Nanobody variants against a Leptospira anti-sigma factor antagonist

The surface that this nanobody covers on the Leptospira anti-sigma factor antagonist is mostly helical. One stretch carries an arginine and lysines among leucine, proline and threonines. A neighbouring stretch runs from small serines and a glycine to larger aliphatic and aromatic side chains.

Target sequence: MFQYEVKRENEKVIIILNGSLSLRDTPKLKTEIKELIDSDSIKELVLDFKYLSYLDSSGIGILLHTYSWTKEKNKKVKMVHVSNEIKTIFSVANLLEMFEIE

Starting nanobody sequence: EVQLVESGGGLVQPGGSLRLSCAASGFTKDDDYSIGWVRRAPGKGEELVAYLLTYDKKTWYADSVKGRFTISADISKNTAYLQMNSLRVEDTAVYYCAREEEDEETGEFGGYWGQGTLVTVSS

In silico complex, binder last:
Amino acid sequence: MFQYEVKRENEKVIIILNGSLSLRDTPKLKTEIKELIDSDSIKELVLDFKYLSYLDSSGIGILLHTYSWTKEKNKKVKMVHVSNEIKTIFSVANLLEMFEIE
Amino acid sequence: EVQLVESGGGLVQPGGSLRLSCAASGFTKDDDYSIGWVRRAPGKGEELVAYLLTYDKKTWYADSVKGRFTISADISKNTAYLQMNSLRVEDTAVYYCAREEEDEETGEFGGYWGQGTLVTVSS
Repeated sequence: MFQYEVKRENEKVIIILNGSLSLRDTPKLKTEIKELIDSDSIKELVLDFKYLSYLDSSGIGILLHTYSWTKEKNKKVKMVHVSNEIKTIFSVANLLEMFEIE
Repeated sequence: EVQLVESGGGLVQPGGSLRLSCAASGFTKDDDYSIGWVRRAPGKGEELVAYLLTYDKKTWYADSVKGRFTISADISKNTAYLQMNSLRVEDTAVYYCAREEEDEETGEFGGYWGQGTLVTVSS
């Protein structure tokens, strides 16, 4: 099952991902991310992977769109608590160089 | 009304090939959406086996099918395909196509799913 929580700290938004992200879950998350990036009051987006156990290729699609949207709007994006298993997925998809990962 | 209709499933022996089609109708976008092929084997959850972003034509595959399956789209026919080669018994599943795109009226992203087509790999 997949859930997410949105926390806001002034101009920074943190999306905490939980569970297993699959194609059934991507439309709602993608809408949320785009709305946040389009907001003039937000300058930084953080994706928190601490509780995310699984990510399929649709998750790669969300990350590519997130990168494109933040670059278009000149906003910061970070990924935090990315597990070694998920880093392997990012490496295969050449995502590691695109994001600030902590 | 939008609709996705899968076709091309059937019974095939191990090592064989099938080509699945996903015909889309009622959608207003023709070159900026995503397509996924998802399968559900008996007693198992869903697995996204192939994913395509039509705008930049990037594709991804599950490790279980990489090198054997190829996703593609014919934009002029509003149809996506899954070419399945070197089929194995474990590929037996109902295969669904799913399409994600932005609704121009609401700005929300929607996910749309077909009814599925059965692929049986058995000797």

Residues are numbered sequentially along each chain, without an antibody numbering scheme. All structures and outcomes here are computed, and none is confirmed by experiment. Mutations are always in the binder, and each variant is compared with the parent, meaning the best design up to that point.

We begin with F109→H in CDR3. The phenylalanine lies against target P27, K30, T31, K34 and W69, and its backbone forms a hydrogen bond with T31. Computed binding goes down sharply. The variant cannot be placed reliably on the target, so its contacts are unknown. Histidine is smaller and more polar, and probably suits this patch of rings and lysine hydrocarbon stems less well.

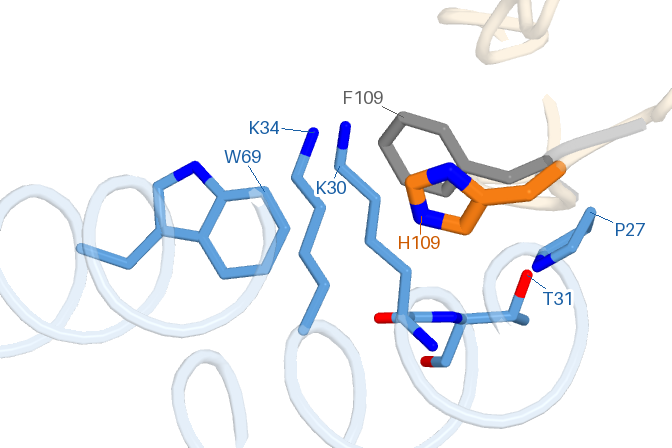
F109→H overlaid on the parent's pose beside target P27, K30, T31, K34 and W69, with the old side chain gray, the new one orange and target residues blue. Dashes in these pictures mark polar contacts in a single prediction; a bond that most other predictions lack is treated as absent in the text.

In D31→S + E100→L, the CDR1 aspartate has no steady partner, while the CDR3 glutamate forms a salt bridge with target K30, hydrogen-bonds to T26 and rests against P27. The pair is predicted to impair binding severely. No dependable complex emerges. Leucine can make neither of the glutamate's polar interactions, a plausible cause, although the two mutations are not separated.

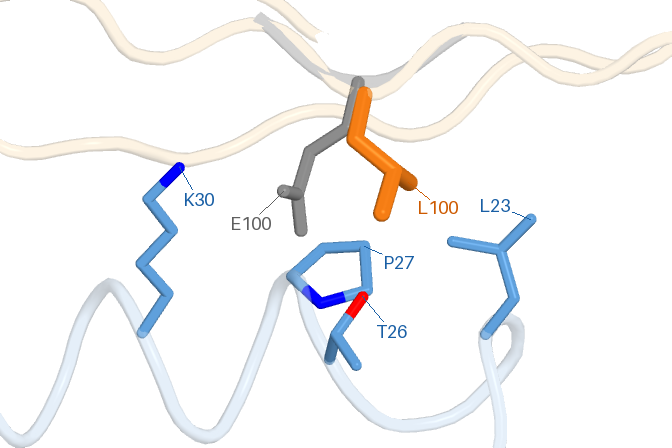
E100→L overlaid on the parent's pose, with target L23, T26, P27 and K30.

E100→L + E102→W replaces the CDR3 glutamates that pair with target K30 and K34, respectively. By the model, this variant is less likely to bind. Its position on the target is uncertain. Hydrophobic side chains cannot balance the lysines' positive charge, which may explain the loss, but no contacts explain why it is milder than in the previous variant.

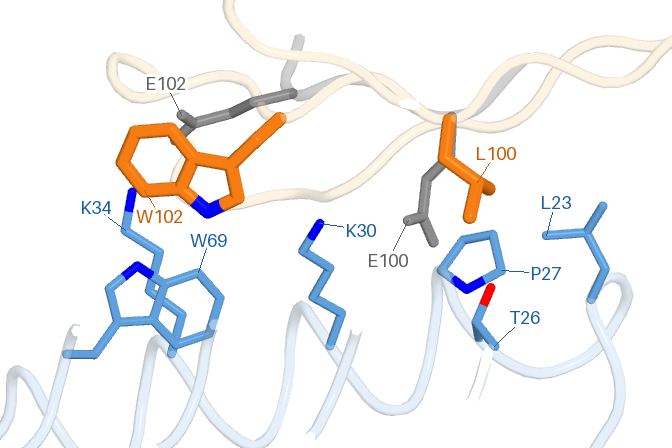
E100→L + E102→W overlaid on the parent's pose, near target T26, P27, K30, K34 and W69.

Next comes K58→M + G110→L. Binder K58, in CDR2, has no consistent contact, and G110, in CDR3, only grazes target P27. The combination is predicted to improve binding and becomes the parent. The methionine now meets target L64, while the new leucine still only skims P27. Added hydrophobic contact could help, as could a stiffer loop without the glycine, and neither mutation can take the credit alone.

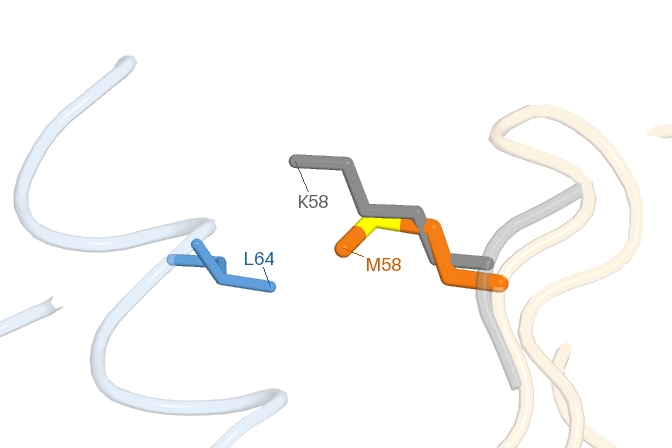
K58→M beside target L64.

M58→W + E100→T changes the methionine next to target L64 and the glutamate that engages target T26, P27 and K30. Computed binding drops steeply, and the model settles on no clear arrangement. Threonine can form hydrogen bonds, but it is short and uncharged, so it probably cannot stand in for glutamate. The bulky tryptophan may add to the problem.

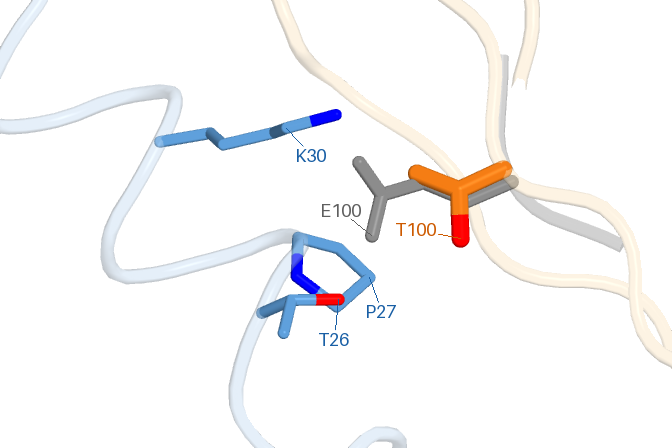
E100→T with target T26, P27 and K30.

Y51→K + F109→Q exchanges two aromatic residues. The CDR2 tyrosine covers target L23, S57 and S58, and in this parent the phenylalanine sits against target P27, K30 and W69. The variant is far less likely to bind, by the model, and has no trustworthy placement. Flexible polar chains presumably replace broad rings poorly, and lysine brings positive charge toward an already basic surface.

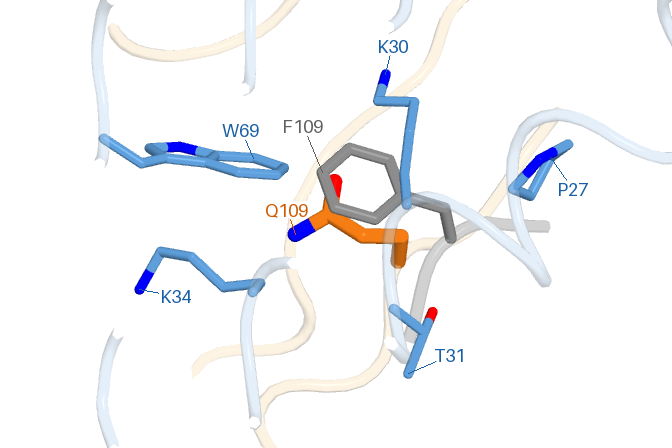
F109→Q with target P27, K30, T31, K34 and W69.

Consider S34→D + D56→F. Binder S34, in CDR1, makes no lasting contact, and binder D56, in CDR2, just brushes target H65. Computed binding goes up, and both mutations are carried forward. The new aspartate forms a salt bridge with target K30 and a hydrogen bond with H65, while the phenylalanine spreads over target L64, H65 and S68. Binder L53 also gains target G61 and L64, and binder F109 gains side contact with T31, though binder W60 leaves L64. Charge pairing and added burial may both contribute.

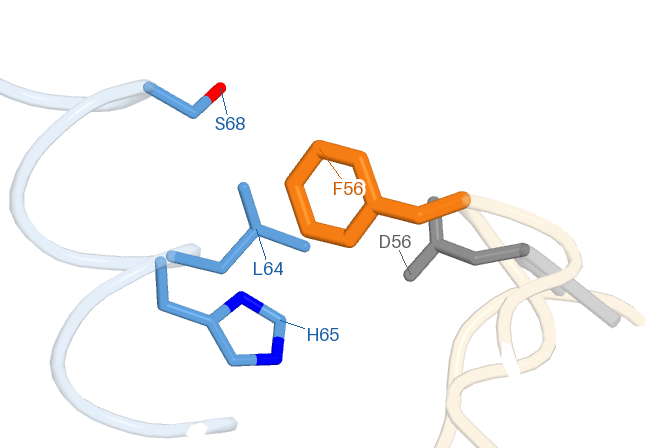
D56→F with target L64, H65 and S68.

Y51→V + E108→S alters the tyrosine over target L23, S57 and S58, along with a CDR3 glutamate at the edge of target T31. This is predicted to diminish binding greatly. The nanobody adopts a different pose, with the valine against target L64 and the serine against target L23. The shift suggests that the tyrosine helps set the binder's orientation, although the glutamate's loss may also matter.

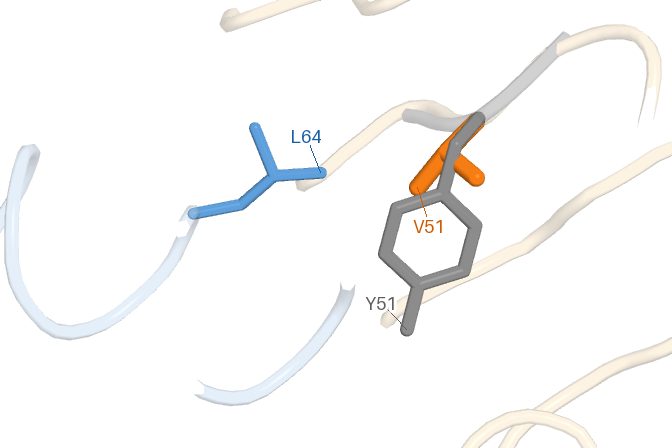
Y51→V near target L64, with the parent overlaid on the variant's pose.

M58→K restores the starting residue where methionine contacts target L64. This single mutation is predicted to boost binding, giving a new parent. The lysine also lies against L64, so the contacts do not explain the gain. Its hydrocarbon stem may do the methionine's job while its charged tip stays in water. The surroundings have changed since methionine was introduced, so this result does not settle which half of K58→M + G110→L helps.

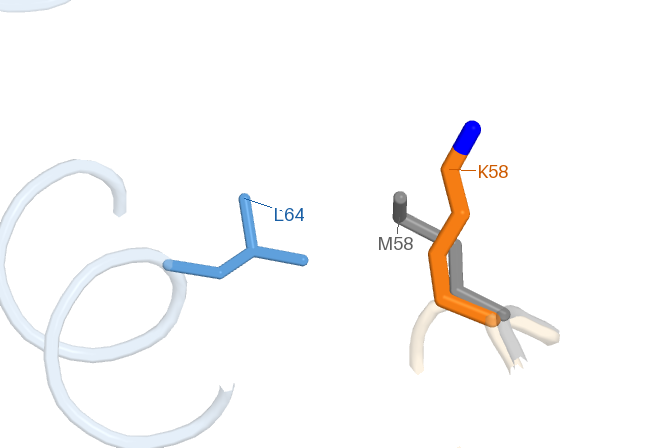
M58→K beside target L64.

With F109→L, the residue replaced is again the ring among target P27, K30, T31, K34 and W69. Computed binding goes down. Leucine preserves the backbone hydrogen bond to T31, but its side chain holds on to K30 alone. Hydrophobicity seems insufficient here, and the breadth of the phenyl ring probably lets it span the patch.

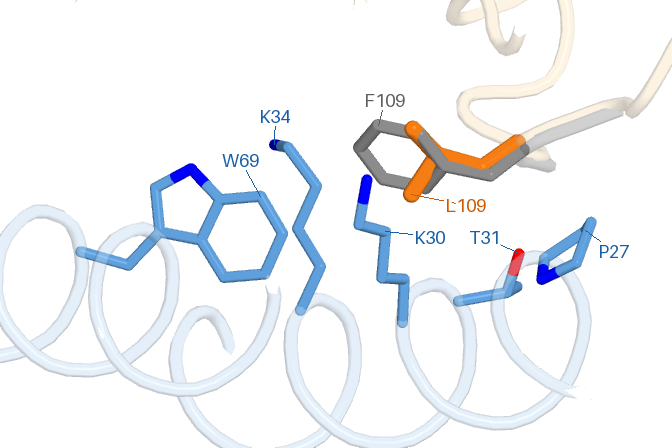
F109→L with target P27, K30, T31, K34 and W69.

D34→F + L110→Y replaces the aspartate that links target K30 and H65, and the leucine at the fringe of target P27. The model makes this variant much less likely to bind. The phenylalanine touches target L23 instead, and the tyrosine remains peripheral. Binder L48 loses target S57 and S58, and binder L53 loses target H65. A large ring in place of the aspartate probably both removes polar bonds and disturbs nearby packing.

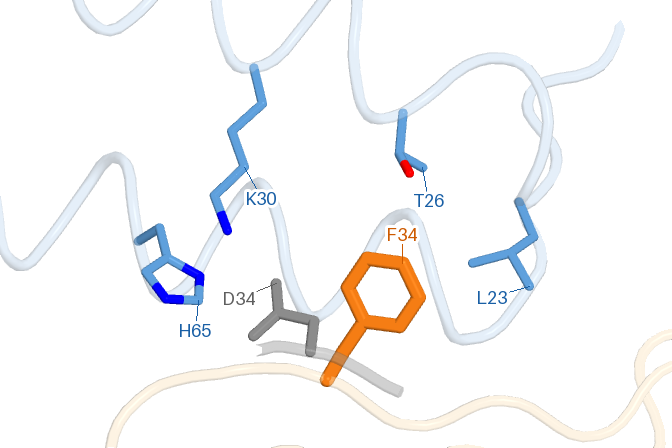
D34→F with target L23, T26, K30 and H65.

D34→E + G107→T lengthens the acid facing target K30 and H65 and replaces a CDR3 glycine that lightly meets target T31. Binding is predicted to be strongly impaired. No reliable structure is available to show why. The longer acid might crowd its site, or the branched threonine might prevent a loop conformation that glycine allows.

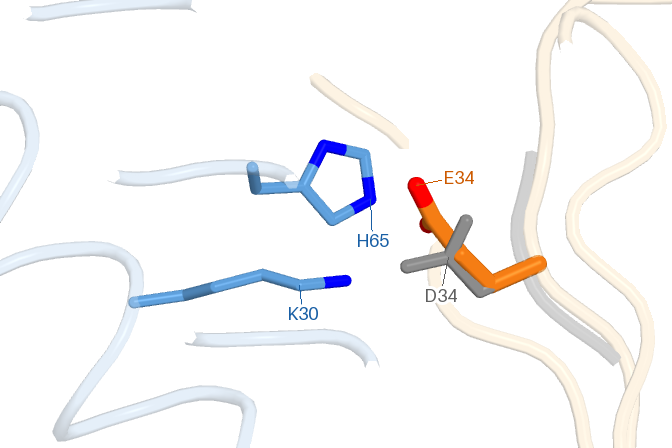
D34→E overlaid on the parent's pose, with target K30 and H65.

D34→H changes only the aspartate bonded to target K30 and H65. Computed binding falls a long way. Histidine makes just glancing contact with target L23 and T26. Binder L53 and K58 both lose target L64, and binder W60 loses target G61. Because this mutation stands alone, it shows that position 34 matters in the model, probably because a negative charge there helps hold the binder against both helical stretches.

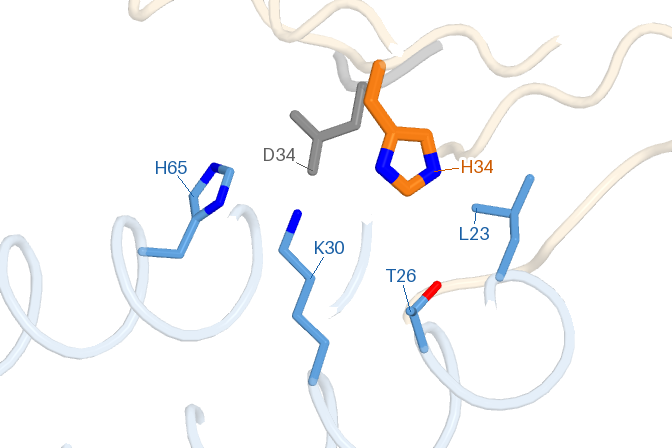
D34→H with target L23, T26, K30 and H65.

L110→I + G111→S concerns adjacent CDR3 residues that scarcely reach target P27. Predicted binding is essentially unchanged, and the parent is retained. The new residues are just as marginal to P27 as the old ones, which probably explains why these modest changes are tolerated.

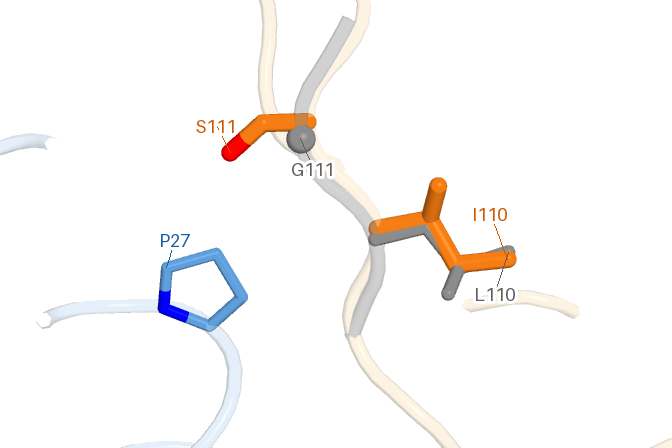
L110→I + G111→S beside target P27.

In D34→E + L53→A, the aspartate's partners are target K30 and H65, and the CDR2 leucine rests on target G61, L64 and H65. Computed binding holds about level, so the parent stays. Glutamate keeps the salt bridge and the hydrogen bond, while alanine has no steady contact and binder W60 loses target G61. Either acid can evidently serve in this setting. That casts suspicion on G107→T in the earlier pair, although the small alanine may be making room for glutamate here.

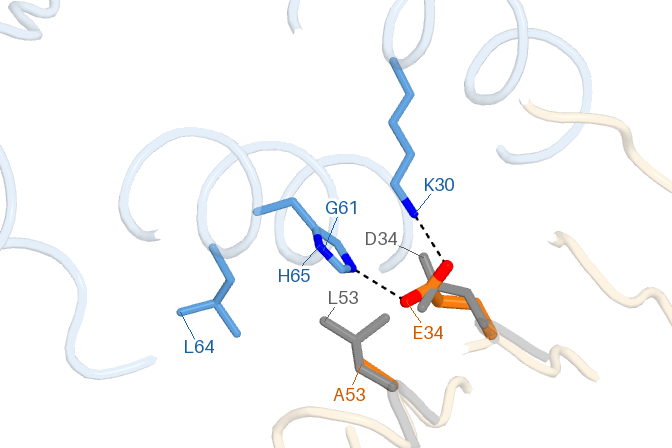
D34→E + L53→A with target K30, G61, L64 and H65.

E100→S + G107→S replaces the glutamate that engages target T26, P27 and K30, and the glycine close to target T31. The pair is predicted to diminish binding drastically, and the complex is left poorly defined. Serine lacks the reach and charge for the salt bridge, which likely contributes, though losing the glycine could also reshape the loop.

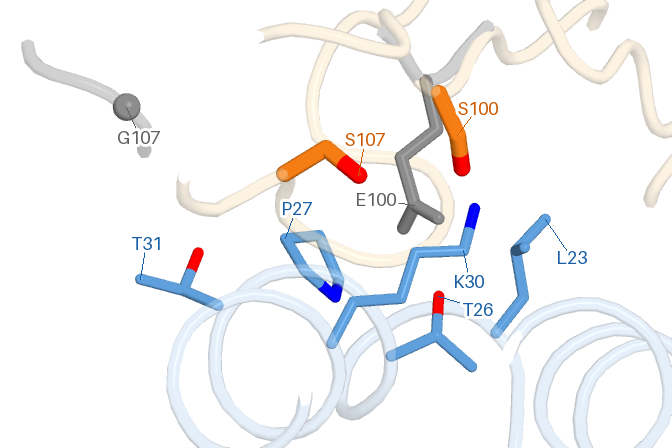
E100→S + G107→S overlaid on the parent's pose, with target L23, T26, P27, K30 and T31.

The best design overall is the parent established by M58→K. It differs from the start by S34→D + D56→F + G110→L. By the model it is far more likely to bind than the starting nanobody, and its interface is predicted with confidence.

Final nanobody sequence: EVQLVESGGGLVQPGGSLRLSCAASGFTKDDDYDIGWVRRAPGKGEELVAYLLTYFKKTWYADSVKGRFTISADISKNTAYLQMNSLRVEDTAVYYCAREEEDEETGEFLGYWGQGTLVTVSS

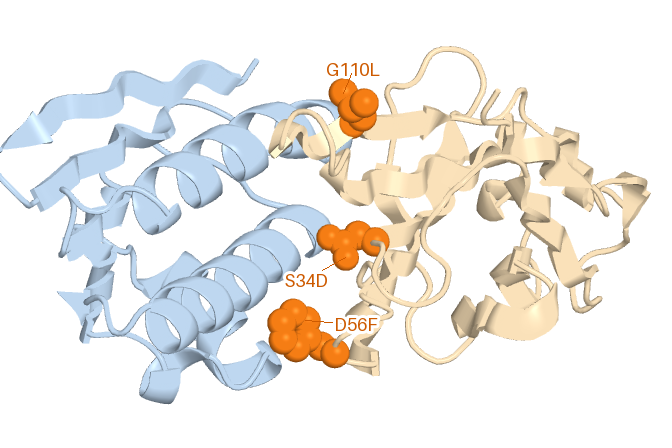
The final complex, with the target pale blue, the binder pale orange and side chains that differ from the start as orange spheres.

For this target, the predictions favor acidic side chains facing the basic stretch. Binder D34 links target K30 and H65, and glutamate also serves there when paired with alanine at binder position 53. Binder E100 engages target K30 and T26. Further salt bridges join binder E102 to target K34 and framework E46 to target R24, though neither is tested alone.

Around these charges, the predictions favor broad aromatic surfaces on the binder: F109 across the patch that includes target P27 and W69, Y51 over target L23, S57 and S58, and F56, introduced together with D34, over target L64, H65 and S68. In that setting, lysine is preferred to methionine at binder position 58, while positions 110 and 111 accept modest changes.

The changes to avoid, by the model, are histidine or leucine at binder position 109 and a ring in place of the acid at 34. Every variant that replaces binder E100, Y51 or G107 also has lower predicted binding, always alongside another mutation, so keeping those residues is the cautious choice.